User: The target is a lysozyme inhibitor LprI family protein from Sphingobium.

Target sequence: MISLLLLSEVVRYAPPPCHEKGQAGEERCAAAELAKAEKRLSVAWSKAVQTLRDPARRNTTKAFGQTPINLLTTEQKSWRAWRDAHCDVMAYSMQGTSGEALVRYDCKTGMTLDRVRILEGVGAS

Starting minibinder: MPETVEERIARRFLRIAARAIEEGDFDKARETMDLLDRVYLDVVRGNEDLYERYRAIREFLEEQ

Backbone model:
């Protein structure tokens, strides 16, 4: 075991969150991270909608039926459809390998966390 | 700077390789690093933290 120092260094550079074993364990960890990001997205969405419904804004004049909430809702639907399609494209680079599902999960998680930051900005000013 | 989607993916592959090393499965570690190289090597080279992890793993595996 002459590489114990090198092995210890490698472990320090690969910190948790996954304590499950094997390929299936890594896939479950990646899926759980996406589920957590989806929960954060749901919370950020609710807060953004609440901000846009604030009565202190008095009224929202519609032009062709477009309110700020309607615009954000349309954007959210378009974003989700794009996220899912884009991550399918990214996962294709690993088609047929152990990496395919992991790429898809991590792509969706990263894009979802980016979207959370955008939605959290809706009420910031 | 927040990580890009590609950097997150590369970090996952590096974690999997490091975990395989910890478990003594060097074939799995090499397979994972080879997958990383095929798609994400440029991403790793452009990020100092990822590249340090990448080199540590490759140097260890070369000695096994």
């Amino acid at each position: 075991m002459i590489s114990l120092l090198l092995l210890s260094e490698v472990v320090r550079y690969a910190p948790p969150p996954c304590h499950e074993k094997g390929q299936a364990g890594e896939e479950r960890c990646a899926a759980a991270e996406l589920a957590k990001a989806e929960k954060r997205l749901s919370v950020a969405w609710s807060k953004a909608v609440q901000t846009l419904r604030d009565p202190a804004r008095r009224n929202t004049t519609k032009a062709f039926g477009q309110t700020p909430i309607n615009l954000l809702t349309t954007e959210q639907k378009s974003w989700r459809a794009w996220r899912d399609a884009h991550c399918d494209v990214m996962a294709y680079s690993m088609q047929g390998t152990s990496g395919e599902a992991l790429v898809r999960y991590d792509c969706k998680t990263g894009m979802t966390l980016d979207r959370v930051r955008i939605l959290e900005g809706v009420g910031a000013s | 700077m927040p990580e890009t989607v590609e950097e997150r993916i590369a970090r996952r592959f590096l974690r999997i390789a490091a975990r395989a090393i910890e478990e003594g499965d060097f074939d799995k570690a090499r397979e994972t690093m080879d997958l990383l190289d095929r798609v994400y090597l440029d991403v790793v080279r452009g990020n100092e933290d990822l590249y340090e992890r990448y080199r540590a793993i490759r140097e260890f595996l070369e000695e096994q």

Every structure and outcome here is computed, and none has experimental confirmation.

Does R8F+E52F+F60T make this a better or a worse binder?

Reply: Neither; predicted binding stays comparable, so the starting design remains the template. In the binder's first helix, R8 forms salt bridges with target E33 and D106. F8 gives those up but still lies against D106 and T109 and adds target Y13, which may compensate. In the third helix, position 52 stays clear of the target, and T60 loses the contact F60 makes with target L7.

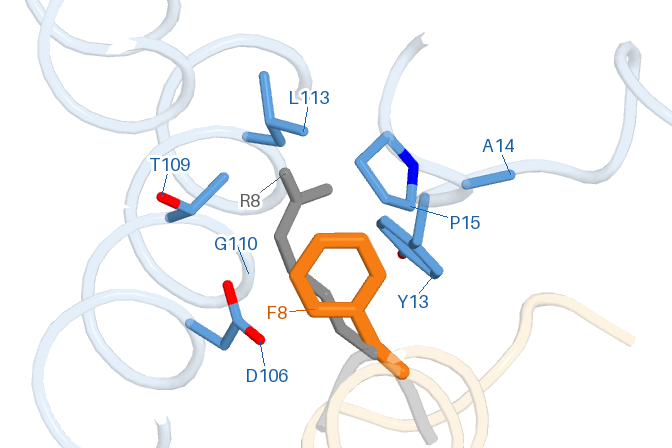
R8F near target Y13, D106 and T109, with the old side chain gray, the new one orange and target residues blue. Here and below, any dashes link polar atoms that lie close in one sampled model; the description keeps to bonds found in a majority of the models.

User: How does R12P+A56R change affinity?

Reply: It probably lowers it sharply, and no reliable complex is predicted. Binder R12 forms salt bridges with an acidic cluster of target E26, E33 and D106. Proline removes the charge and tends to disrupt a helix, making it the likelier cause, although A56R also adds bulk near target V10. The template stays.

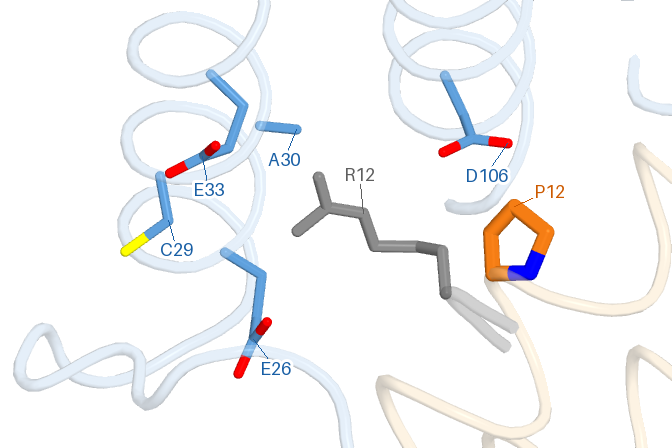
R12P beside target E26, A30, E33 and D106.

User: Is I9L+I21Y+F60S a worse binder than the template?

Reply: Yes, it is predicted to bind far worse, with no trustworthy pose, so it is dropped. Binder I9 nestles against target V103, D106 and C107, where leucine's different branching might fit poorly. I21 only grazes target L7, and F60 has already been replaced in a comparable candidate, but no single substitution can be blamed.

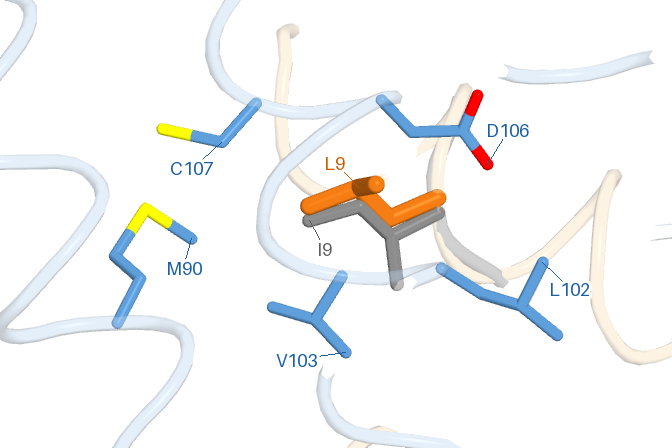
I9L laid onto the earlier design's pose, near target V103, D106 and C107.

User: What happens to binding with R19N?

Reply: It improves in the prediction, and this becomes the template. R19, in the binder's first helix, hydrogen bonds to the backbone of target C18 and E20 and pairs with target E26, whereas N19 only brushes E26. Elsewhere, binder F13 gains target G99 and binder R8 loses its salt bridge to D106. These contacts don't explain the gain, though a shorter side chain may let the helix settle better.

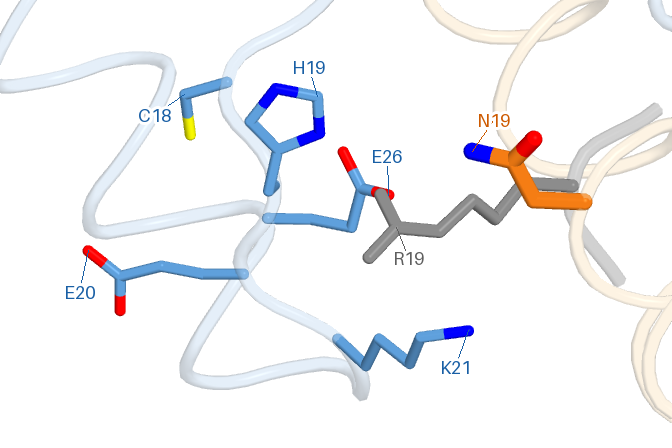
R19N near target C18, H19, E20 and E26.

User: Is the binder better or worse with K28Y+E59T?

Reply: Worse, by prediction, so neither is kept. In the binder's second helix, K28 and Y28 both hydrogen bond to target Q23. Position 59 merely trades a faint touch on target I2 for one on L6. The contacts offer no clear cause.

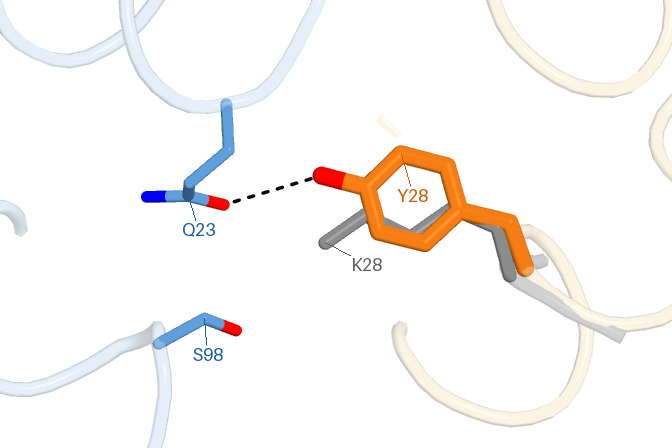
K28Y beside target Q23 and S98.

User: What does K28N do to affinity?

Reply: It probably lowers it, and the template keeps K28. The lysine's hydrogen bond to target Q23 disappears, and N28 finds no lasting partner. Asparagine can form such bonds too, so the likely problem is that it is too short to reach.

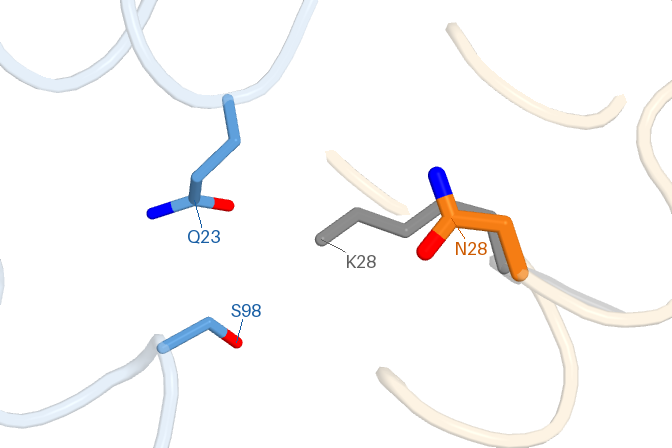
K28N near target Q23 and S98.

User: Does E23D+K28Y+F60A bind worse than the template?

Reply: No, it is predicted to bind better and becomes the template. Binder D23 keeps the glutamate's contact with target K21 and adds a hydrogen bond to target H19, which binder N19 now touches too. Y28 rests against target G22 and Q23 in place of the lysine's hydrogen bond, while A60 loses target I2 and L7. Binder F13 and V16's neighbourhood also shifts, with F13 and I16 gaining target L102. The new bond to the histidine is a plausible contributor, but the credit is shared.

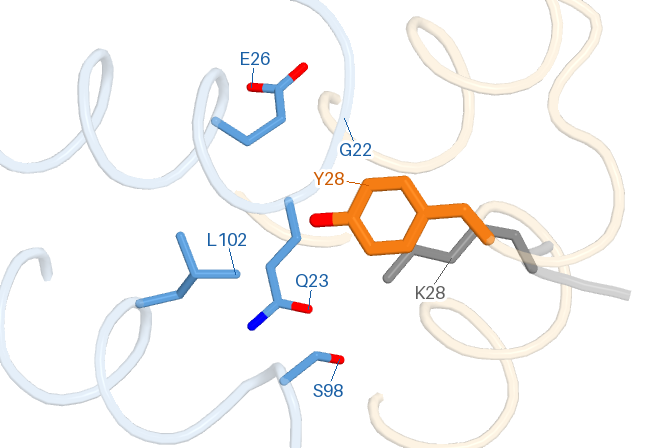
K28Y among target G22, Q23 and S98.

User: What happens if we go with N19H+E22D+D23R?

Reply: Predicted binding gets weaker, so the template stands. All three binder positions touch target H19 in the template, and all lose it. The new histidine also gives up the hydrogen bond N19 now makes to target E26. R23 only skims target K21 and G22, and its positive charge may sit poorly beside that lysine.

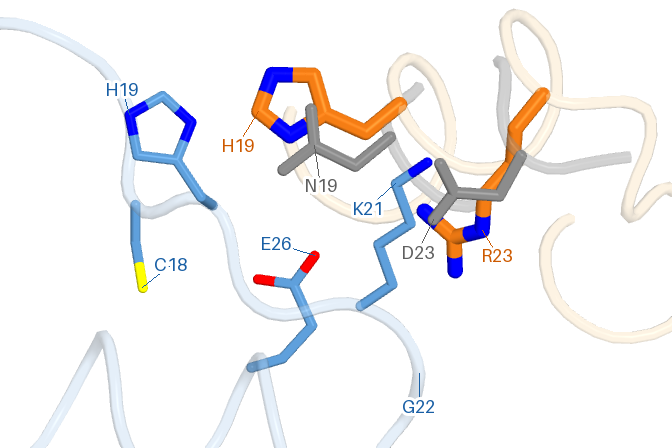
N19H and D23R near target H19, K21, G22 and E26.

User: Does I16V+D42G give a better or a worse binder?

Reply: A better one in the prediction, and it is the new template. In the first helix, V16 keeps the isoleucine's contact with target E26 but lets go of target L102, which binder R12 picks up. Position 42 has no stable target contact either way. The smaller valine may allow a closer fit, but an indirect effect of the glycine can't be excluded.

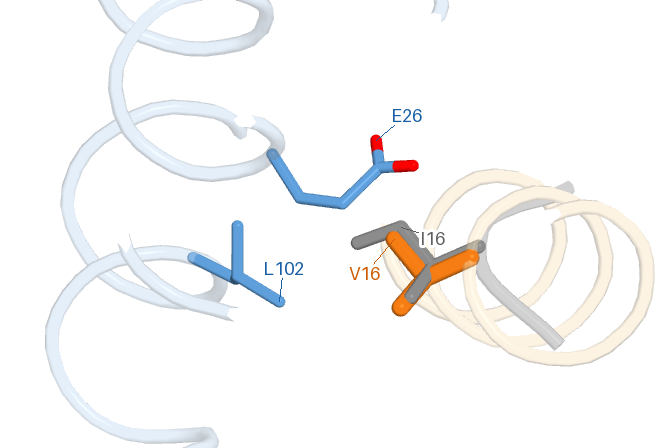
I16V beside target E26 and L102.

User: How does R15K+D23N+L35K affect affinity?

Reply: It probably lowers it a great deal, so none is carried forward. Binder K15 loses the arginine's contact with target P17, and N23 loses the hydrogen bond to target H19. In the second helix, L35 lies against target M94 and T97. K35 keeps M94 and hydrogen bonds to target S98, but placing a charge beside that greasy methionine may be costly.

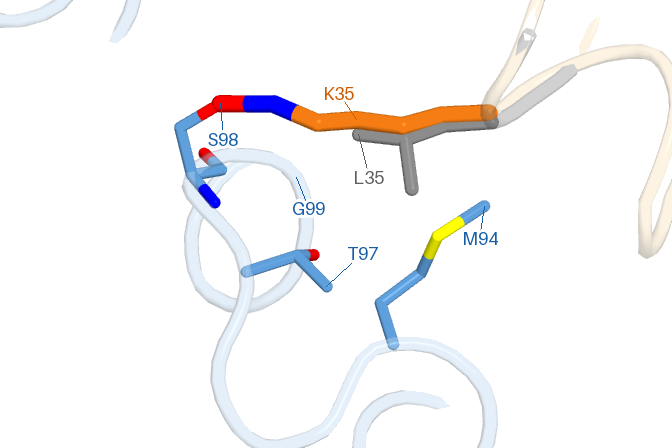
L35K near target M94, T97 and S98.

User: Is the binder worse after E22K+Y40N?

Reply: Yes, it is expected to bind worse, and the template is unchanged. Binder position 22 still touches target H19 despite the charge reversal. The clearer loss is in the second helix, where Y40 covers target M94 and the small, polar N40 does not. Binder V39 also slips off target S93. Lost packing is a reasonable explanation, though the charge could matter too.

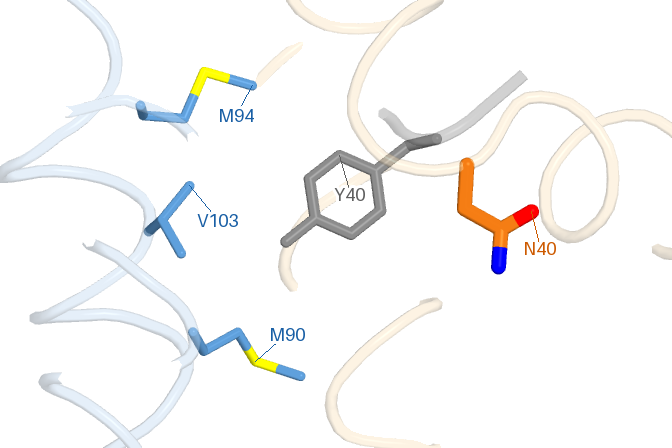
Y40N near target M90, M94 and V103.

User: What happens to binding with D23E+Y28L?

Reply: It weakens in the prediction, so the template keeps D23 and Y28. Binder E23 has the same charge and still meets target K21, but loses the hydrogen bond to target H19, suggesting that length matters. L28 just brushes target Q23, where the tyrosine ring covers both G22 and Q23. Either loss could contribute.

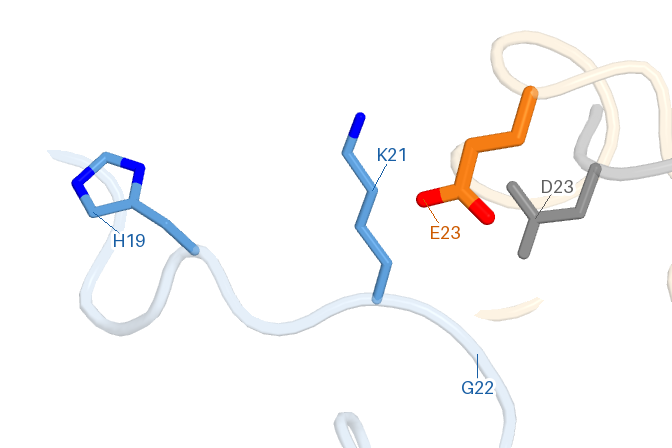
D23E beside target H19, K21 and G22.

User: Is E31M a better or a worse binder?

Reply: Neither; it is predicted to be comparable and is not adopted. E31, in the binder's second helix, hydrogen bonds to S98 in a target loop, while methionine only grazes it. That bond seems to add little, perhaps because water can satisfy the same groups.

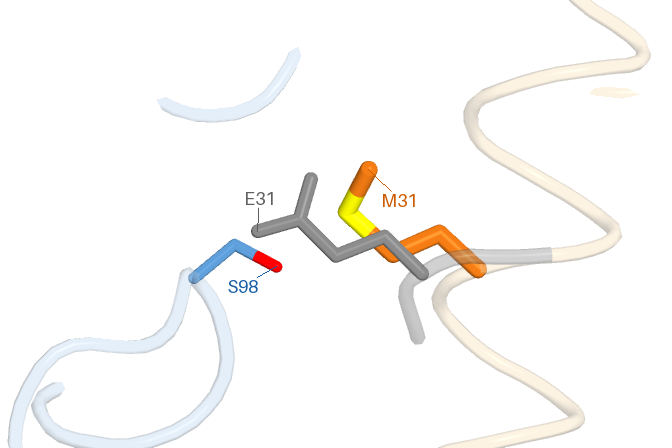
E31M beside target S98.

User: How does D23E+L36F change affinity?

Reply: It probably lowers it, and the template stays. Binder E23 again misses the hydrogen bond to target H19, and here it also brings its negative charge near target E26. F36 loses the leucine's faint contact with target M94. The repeated result points toward position 23, although D23E has not appeared alone.

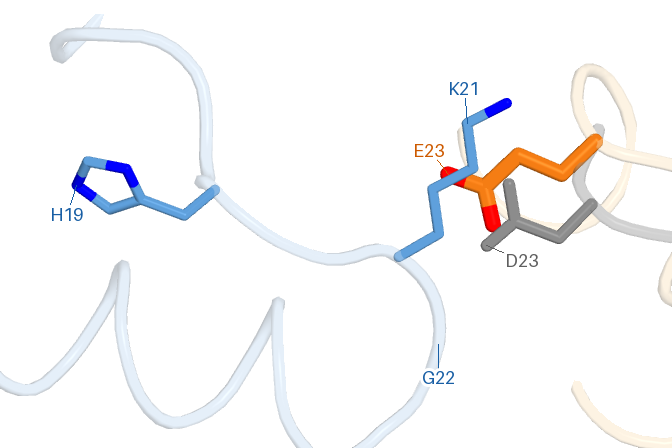
D23E near target H19, K21 and G22.

User: Does R38K bind worse than the template?

Reply: No, predicted binding is about the same, and the template keeps R38. This arginine in the binder's second helix only skims target S93, M94 and T97. Lysine preserves the charge and drops those light contacts, which suggests they matter little.

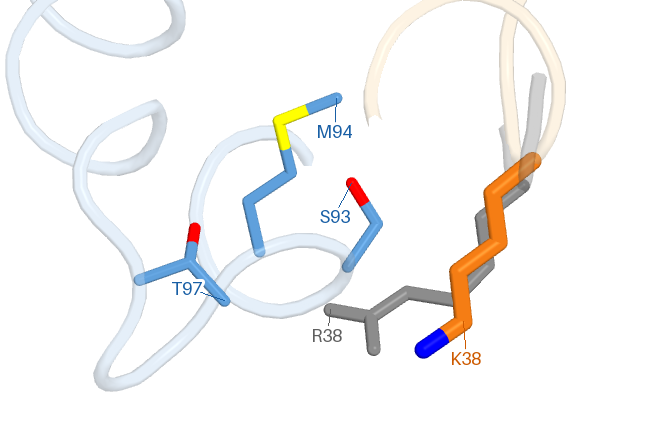
R38K near target S93, M94 and T97.

User: What happens with D23N+L35K+L36N?

Reply: Predicted binding gets much weaker, and the candidate is set aside. Binder N23 loses target H19 and hardly reaches K21. K35 keeps target M94 and T97 and bonds to S98, while N36 loses its light touch on M94. Both candidates containing D23N+L35K fall steeply, which implicates that pair without separating its members.

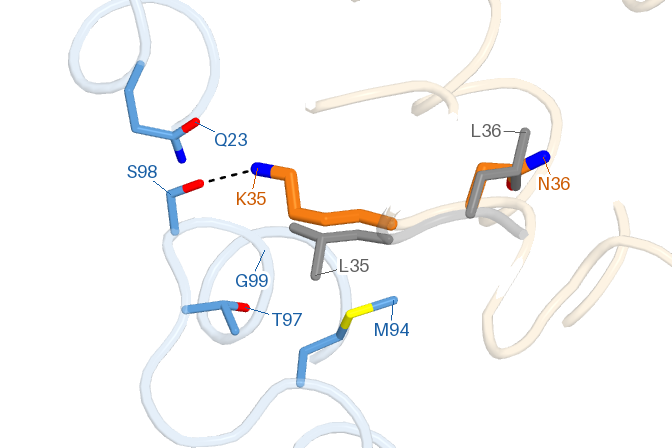
L35K and L36N near target M94, T97 and S98.

User: Does F13T+Y28S+E31Y make a better or a worse binder?

Reply: A far worse one, by prediction, so the template holds. Binder F13 fills a largely hydrophobic patch of target M94, G99, L102 and V103, and the small threonine loses all of it. S28 loses target G22 and Q23, and Y31 trades the bond to target S98 for a graze of T97. Binder R8 and R12 gain salt bridges, yet these do not rescue it. Losing the phenylalanine is the likeliest cause, though it isn't isolated.

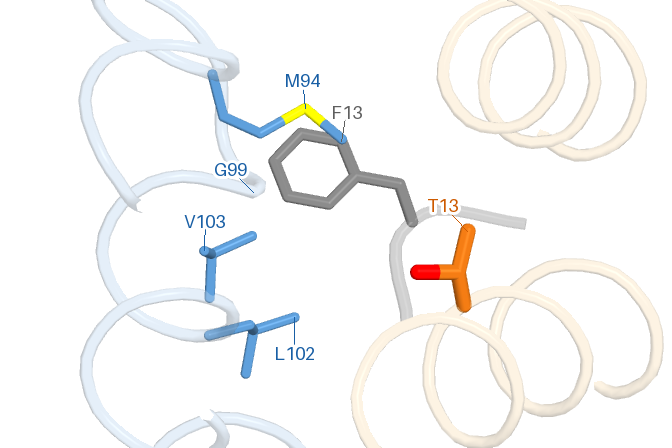
F13T against target M94, G99, L102 and V103.

User: Which design is best overall, and what does this target want?

Reply: The best carries I16V+R19N+E23D+K28Y+D42G+F60A. It is predicted to bind far better than the start, with a confidently modelled interface.

Final sequence: MPETVEERIARRFLRVAANAIEDGDFDYARETMDLLDRVYLGVVRGNEDLYERYRAIREALEEQ

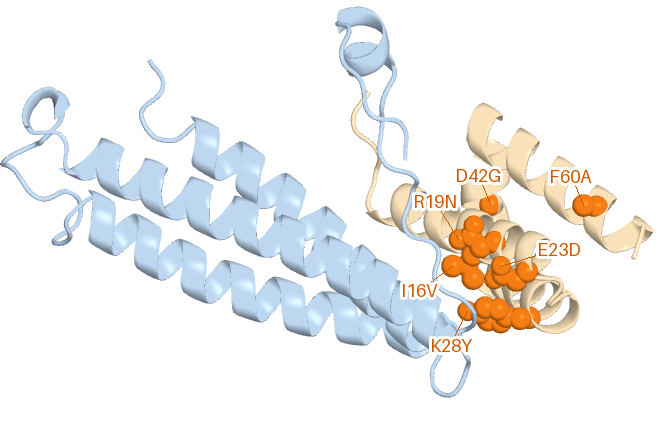
The final complex, with the target pale blue, the binder pale orange and side chains that differ from the start as orange spheres.

The predictions favor a hydrophobic face across the binder's first two helices. V5, I9 and F13 cover the target surface around M90, L102, V103 and C107, while F13, L35, V39 and Y40 surround target M94. Beside them, binder R12 supplies a positive charge for target D106.

Near the target's H19 loop, they favor short polar side chains: binder N19 bonding to target E26, and binder D23 bonding to target H19. Binder position 28 seems to need enough reach to meet target Q23, as tyrosine and lysine have. Positions 8, 31, 38 and 60 appear more forgiving.

The predictions argue against proline at binder position 12, small polar residues at 13, 28 or 40, lysine at 35, and replacing D23. Most of these warnings come from combined substitutions, so they remain inferences. Extra salt bridges or hydrogen bonds alone do not ensure better predicted binding.